# Design review: a minibinder for a DUF4362 protein

The starting design was a 64-residue, four-helix minibinder, modelled against a DUF4362 domain-containing protein from Bacillales. All structures and binding outcomes here were predicted by computer, and none was measured.

Target sequence: MKKYYVAILICIFFISGCQQNQVTPKITYVSGSVQEDYQPSPEDIVNKHGDITNLETFQIFKDNIDHGESDEIRIVTYTEEGDPMIHELLYDGKLIHSTEDTTRDHFGSGSINSISCESLEAEDKAERTDYYLSGCTNQSNGPLVLVIWK

Starting design: QSEAERLEAYLEEQMREYPGYRDVAQAFLDLFRRHGGDVEAAMDDLPPEKLIFMDRILRDFANQ

Computed backbone of the complex, before any changes:
Amino acid sequence: MKKYYVAILICIFFISGCQQNQVTPKITYVSGSVQEDYQPSPEDIVNKHGDITNLETFQIFKDNIDHGESDEIRIVTYTEEGDPMIHELLYDGKLIHSTEDTTRDHFGSGSINSISCESLEAEDKAERTDYYLSGCTNQSNGPLVLVIWK
Amino acid sequence: QSEAERLEAYLEEQMREYPGYRDVAQAFLDLFRRHGGDVEAAMDDLPPEKLIFMDRILRDFANQ
Repeated sequence: MKKYYVAILICIFFISGCQQNQVTPKITYVSGSVQEDYQPSPEDIVNKHGDITNLETFQIFKDNIDHGESDEIRIVTYTEEGDPMIHELLYDGKLIHSTEDTTRDHFGSGSINSISCESLEAEDKAERTDYYLSGCTNQSNGPLVLVIWK
Repeated sequence: QSEAERLEAYLEEQMREYPGYRDVAQAFLDLFRRHGGDVEAAMDDLPPEKLIFMDRILRDFANQ
């Protein structure tokens, strides 16, 4: 009797933990046109002027693309003034769907740009690696999504 | 007007309209002029922390 109930409780906790880790809702624009500070989720890749938090999450995303496994990440890149630019990447097993959101910042006019691309590419240089999207609809050059110093 | 001249004029206008562009766009423009209007050479020399923002400005220019 106690053994049977203990097994059920373990499964419930395990399922709840998995649901929390899998639930990353798409961010909707509920804060209006003048955005306050964005609060990154624990899963977000955060890029502060080349200082990258959760870099392993980006590397797992690359590996999942290489193996045809769907995945989704969000990259939050801060301006020198501290305003966030938000870049959501969804690999559906075939294409990488990129949404770039600058509406929380006065960098340019502030906009949401969405494109679909075939690949995530790396250009390896002496002191850094530049990661960009390639094979994108309507663009000769896809977005530069992350720069990693060596 | 050459493509290089169009880009330079675009950047000067964007820096006037959006003061937040100034640090990134001016750093690129100085390198762009030094490299004789070569975008790739200027981007290769740009400080890495500015690259993502300058890439966005260049993509906006291409969509004019």

Helix 4 of the binder supplied most of the interface. Its L51, I52 and F53 lay against the target's strands and adjoining loops, while its K50, R56 and R59 paired with target glutamates. On one flank, binder Y18, Y21 and V24 met the target's F107–S109 loop. On the other, binder D44 reached target K125 and R128.

Each mutant was made from, and compared with, the best design up to that point, called the template. Changes always refer to binder residues.

## The F107–S109 loop and helix 4

The first mutant was Y18Q/F53I. Y18, in the loop before helix 2, had rested on target G108 and S109, and F53, in helix 4, had spread across target T77, Y78, T79, M85 and F107. The pair scored above the start and became the template. Q18 kept only G108, and I53 kept T79 and M85. Binder I52 gained target V145, while binder Y21 and I57 left the target loop. The smaller isoleucine may have let the helix settle better, but this mutant could not separate the two changes.

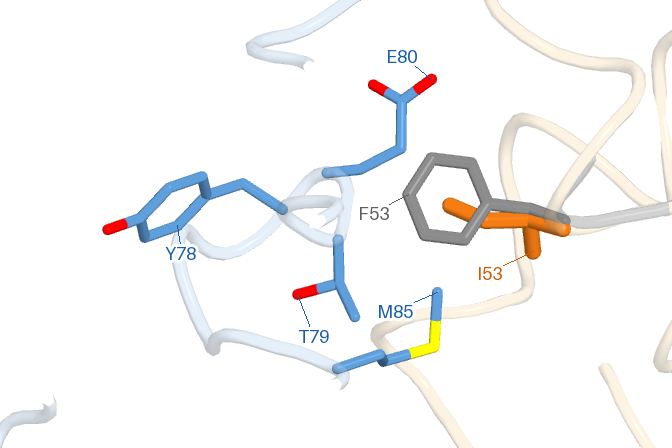
F53I near target Y78, T79, E80 and M85, with the old side chain gray, the new one orange and target residues blue. Throughout, dashed lines are the polar contacts of just the one model drawn; some don't hold up in repeat predictions, and the text doesn't count them.

Q18Y/D55N replaced the glutamine touching target G108 and a helix 4 aspartate that lay against target L144 and hydrogen-bonded to its backbone. This scored far below the template. The model could not place the binder reliably, so contacts offered no explanation.

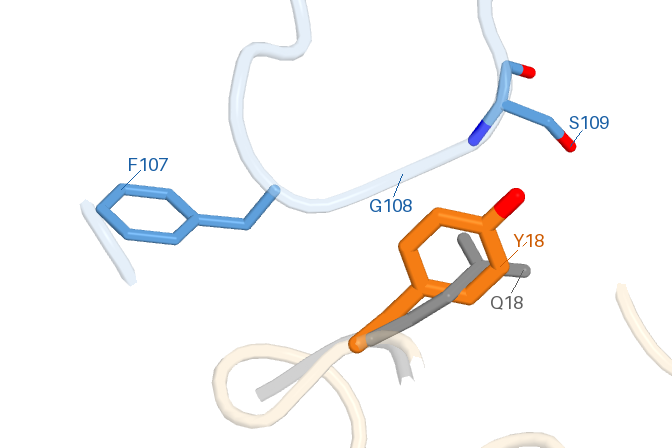
Q18Y overlaid on the template's pose, beside target F107, G108 and S109.

In E40P/E49I, one change fell on a helix 3 glutamate with no lasting target contact, the other on a helix 4 glutamate lying against target H49. The result was again far below the template, with no dependable pose. Proline can disrupt a helix, though the isoleucine could also have been responsible.

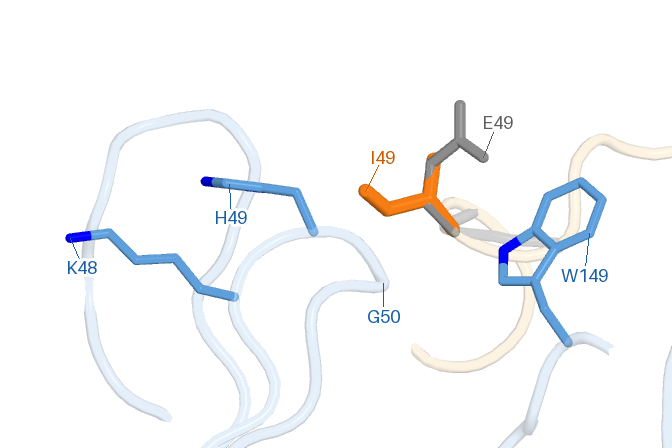
E49I overlaid on the template's pose, near target K48, H49, G50 and W149.

E49T/K50Y altered the same neighbor of target H49, along with the lysine that formed a salt bridge to target E80. It scored below the template. T49 touched target W149 instead, and Y50 leaned on E80 with no charge to offer it. Binder Q18 and Y21 gained contacts with target F107 and D105, respectively, but these perhaps did not make up for the lost ion pair.

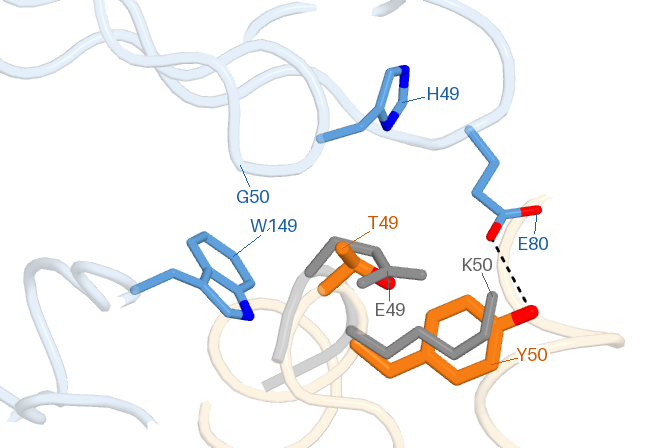
E49T/K50Y with target H49, G50, E80 and W149.

Q18Y alone exchanged the glutamine on target G108 for the original tyrosine. This mutant scored far above the template and replaced it, carrying I53 forward. Y18 covered G108 and S109 again. Binder G20 made a backbone-to-backbone hydrogen bond with target F107, and binder Y21 lay on G108 and bonded to the backbone of S109. Elsewhere, binder P48 left target R128 and binder I52 left target L146. Glycine leaves its backbone exposed, which probably suited a flat ring and helped seat the neighboring residues. The comparison also implicated D55N in the earlier Q18Y/D55N result, since the two mutants differed only there.

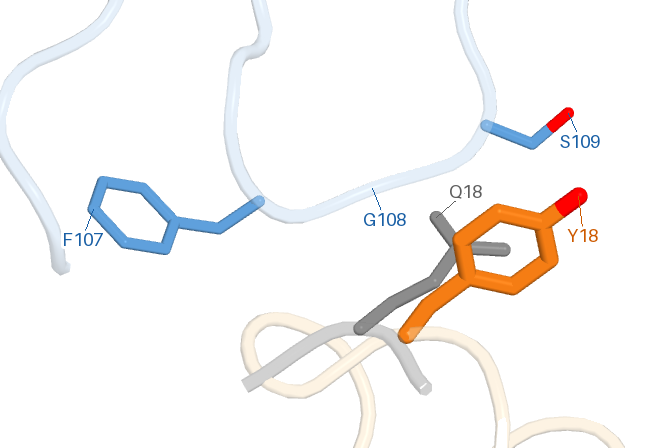
Q18Y beside target F107, G108 and S109.

## The R128 flank and the L144 loop

L46Y enlarged a residue in the loop between helices 3 and 4 that had only grazed target R128. It fell far below the template. The tyrosine made no more of that contact, and the binder shifted on the target. The ring may have disturbed the binder's own packing, but the interface contacts did not show a cause.

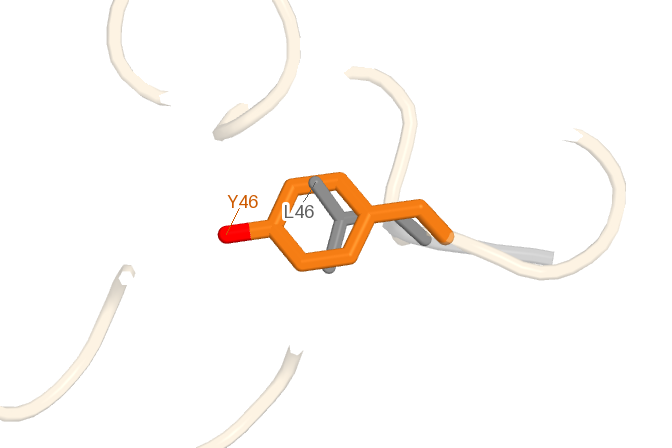
L46Y, with no target residue near enough to be drawn.

R56Y/Q64M changed the helix 4 arginine resting on target T102 and the terminal glutamine, which had no regular partner. The mutant scored far below the template and had no trustworthy pose. A rigid, neutral ring may have fitted poorly near acidic target E100, although R56Y was not tested alone.

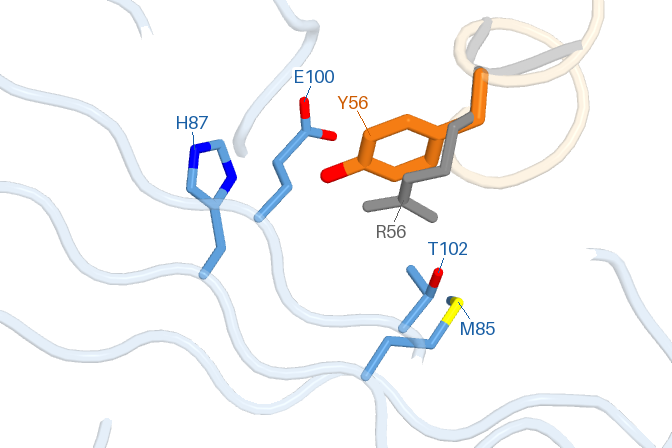
R56Y overlaid on the template's pose, among target M85, H87, E100 and T102.

M43V/D55N involved two hydrogen-bonding residues: M43 in helix 3 reached target R128 through its backbone, and D55 bonded to the backbone of target L144. This combination also landed far below the template, without a settled placement. D55N was already suspect, and valine's weak preference for helices might have added to the loss.

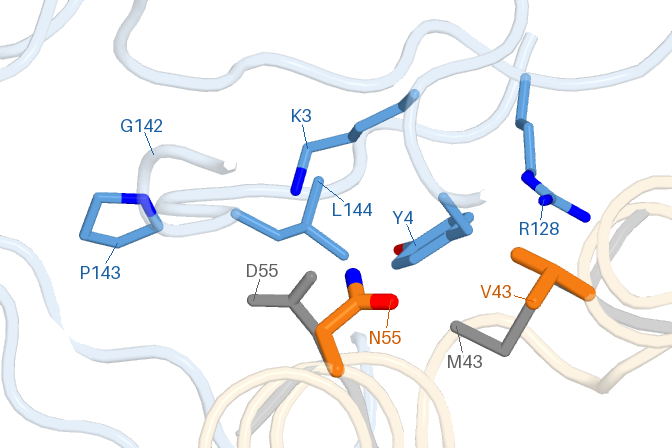
M43V/D55N overlaid on the template's pose, with target R128, G142, P143 and L144.

D45A/D55N paired that change at the L144 contact with the removal of a helix 3 aspartate that had no consistent partner. Its score was far below the template's. A45 stayed clear of the target and N55 kept the hydrogen bond, but the binder moved: its I52 lost target T77 and V145, while its P48 regained target R128. A neutral amide generally accepts a backbone hydrogen bond less strongly than a carboxylate, which may have loosened this anchor.

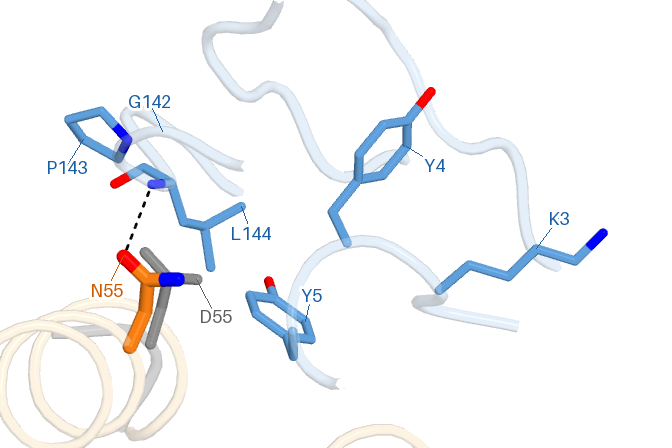
D55N beside target G142, P143 and L144.

E3K/P48A reversed a charge in helix 1, away from any steady contact, and replaced the proline that began helix 4 against target W149. It scored about level with the template, which was retained. A48 still touched W149 and K3 found no partner, though binder I52 lost target T77. A small nonpolar side chain seemed sufficient at position 48.

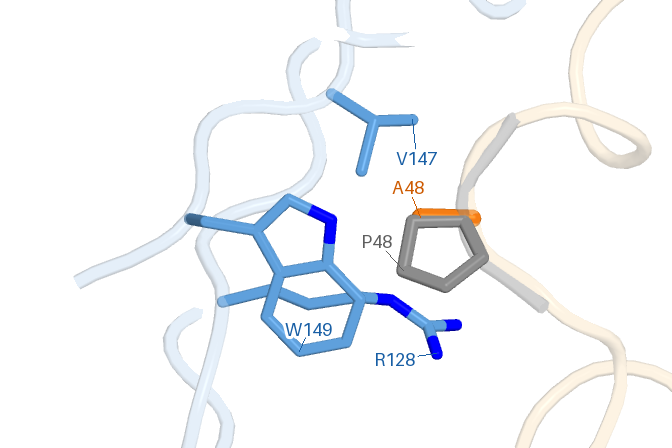
P48A with target R128, V147 and W149.

## The start of helix 2 and the face of helix 4

Y18T/P19I replaced the ring on target G108 and S109 and the proline opening helix 2, which had only brushed target F107. The pair scored far below the template. Both new residues touched F107, and binder I52 regained target L146, but position 18 left G108 and S109, and binder Y21 lost its hold on S109. Threonine was probably too small to stand in for the ring, though either change could have rearranged this corner.

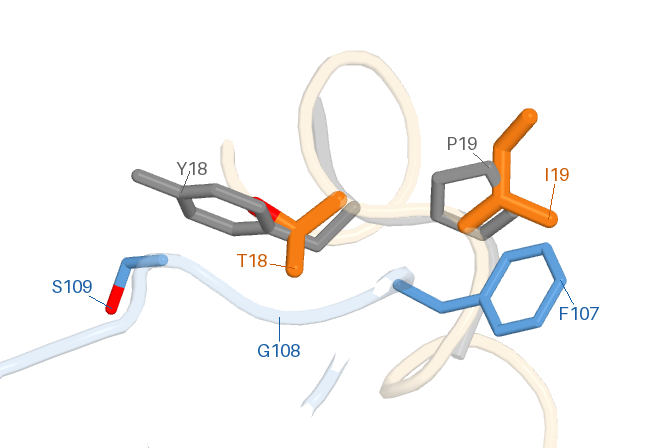
Y18T/P19I beside target F107, G108 and S109.

D55A/F61M removed the carboxylate bonded to target L144 and changed a helix 4 phenylalanine with no stable target contact. The template scored far above this mutant. A55 still touched L144 but could not make the hydrogen bond, and M61 gained nothing. Binder R56 found a salt bridge with target D105, while binder I52 lost target T77. The result fitted a need for aspartate at 55, although F61M could have contributed.

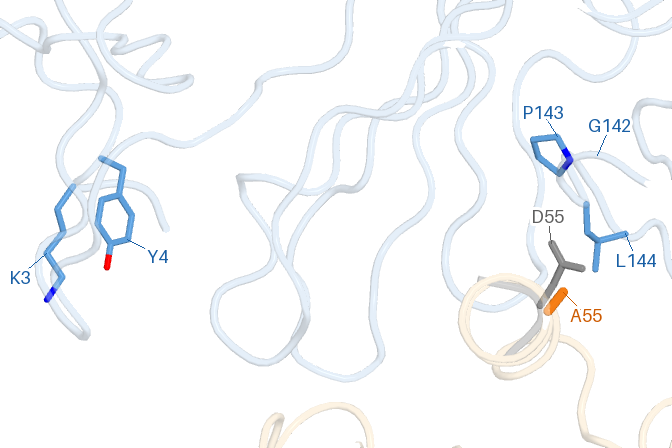
D55A beside target G142, P143 and L144.

I52R/A62E put charges at two helix 4 positions. I52 had nestled among target T77, L144 and V145, while A62 had no persistent contact. This scored far below the template, and no convincing pose emerged. Forcing arginine into a largely nonpolar patch was the likelier cause, but it was not isolated.

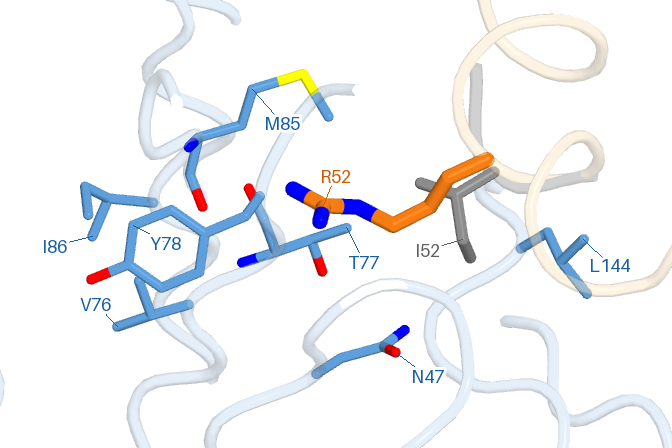
I52R overlaid on the template's pose, near target T77, M85 and L144.

## The edges of the interface

D44E lengthened the helix 3 side chain that formed a salt bridge with target K125, at a position whose backbone also bonded to target R128. It came in below the template. E44 preserved both interactions and added packing against K125, so the contacts did not explain the decline. The longer chain's flexibility may have carried a cost.

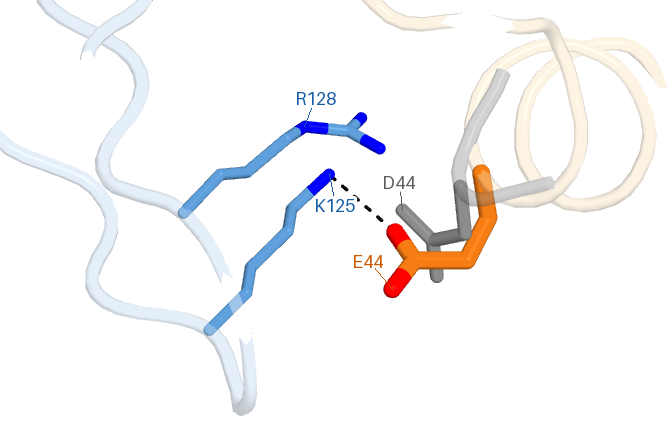
D44E with target K125 and R128.

P19I, now on its own, replaced the proline at the fringe of target F107. The score dropped far below the template's, and the binder's position was uncertain. Proline probably mattered for shaping the turn between binder Y18 and Y21. This also meant that the Y18T/P19I result could not be blamed on threonine alone.

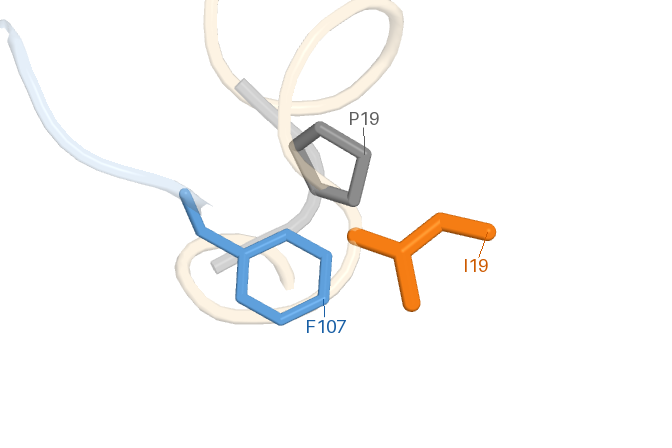
P19I beside target F107.

D23W removed a helix 2 negative charge that sat close to another, target E80. It scored far below the template, with no reliable pose. Any relief of repulsion may have been outweighed by tryptophan's bulk, but there were no contacts to confirm this.

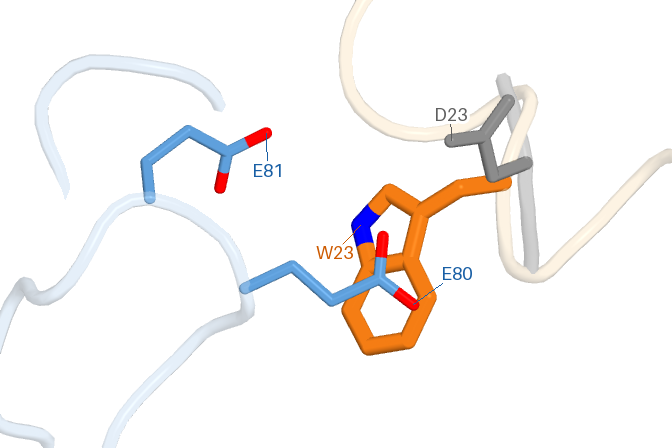
D23W overlaid on the template's pose, near target E80 and E81.

## What the target favors

The best design overall came from the single Q18Y mutant: QSEAERLEAYLEEQMREYPGYRDVAQAFLDLFRRHGGDVEAAMDDLPPEKLIIMDRILRDFANQ

It differed from the start only by F53I, yet scored far above it, with a confidently predicted interface.

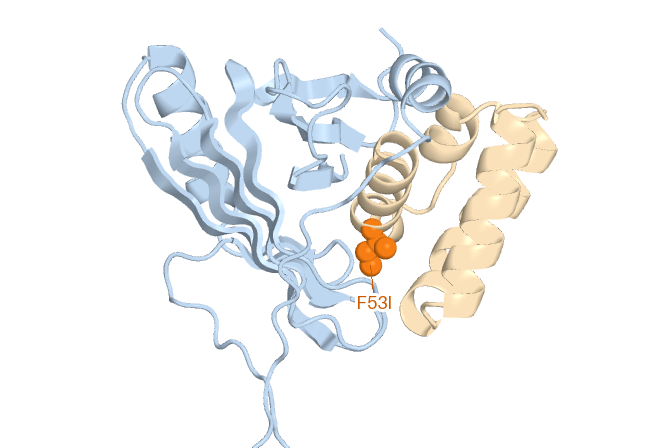
The final complex, with the target pale blue, the binder pale orange and the side chain that differs from the start as orange spheres.

The predictions favored a nonpolar face on binder helix 4: L51 on target R128 and V147, I52 on target T77, L144 and V145, and isoleucine rather than phenylalanine at 53, on target T79 and M85. Beside it, they favored aspartate at 55 for the backbone of target L144. At the target's F107–S109 loop, they favored tyrosine at binder 18 and proline at 19, with G20 and Y21 supplying hydrogen bonds.

Around the rim, the best model paired binder D44 with target K125, K50 with target E80 and R59 with target E100, and set binder R56 on target T102. Alanine appeared tolerable at binder 48. The predictions argued against asparagine at 55, isoleucine at 19, glutamate at 44, tryptophan at 23 and tyrosine at 46. On the weaker evidence of paired changes, they also discouraged arginine at 52 and tyrosine in place of the positive residues at 50 and 56.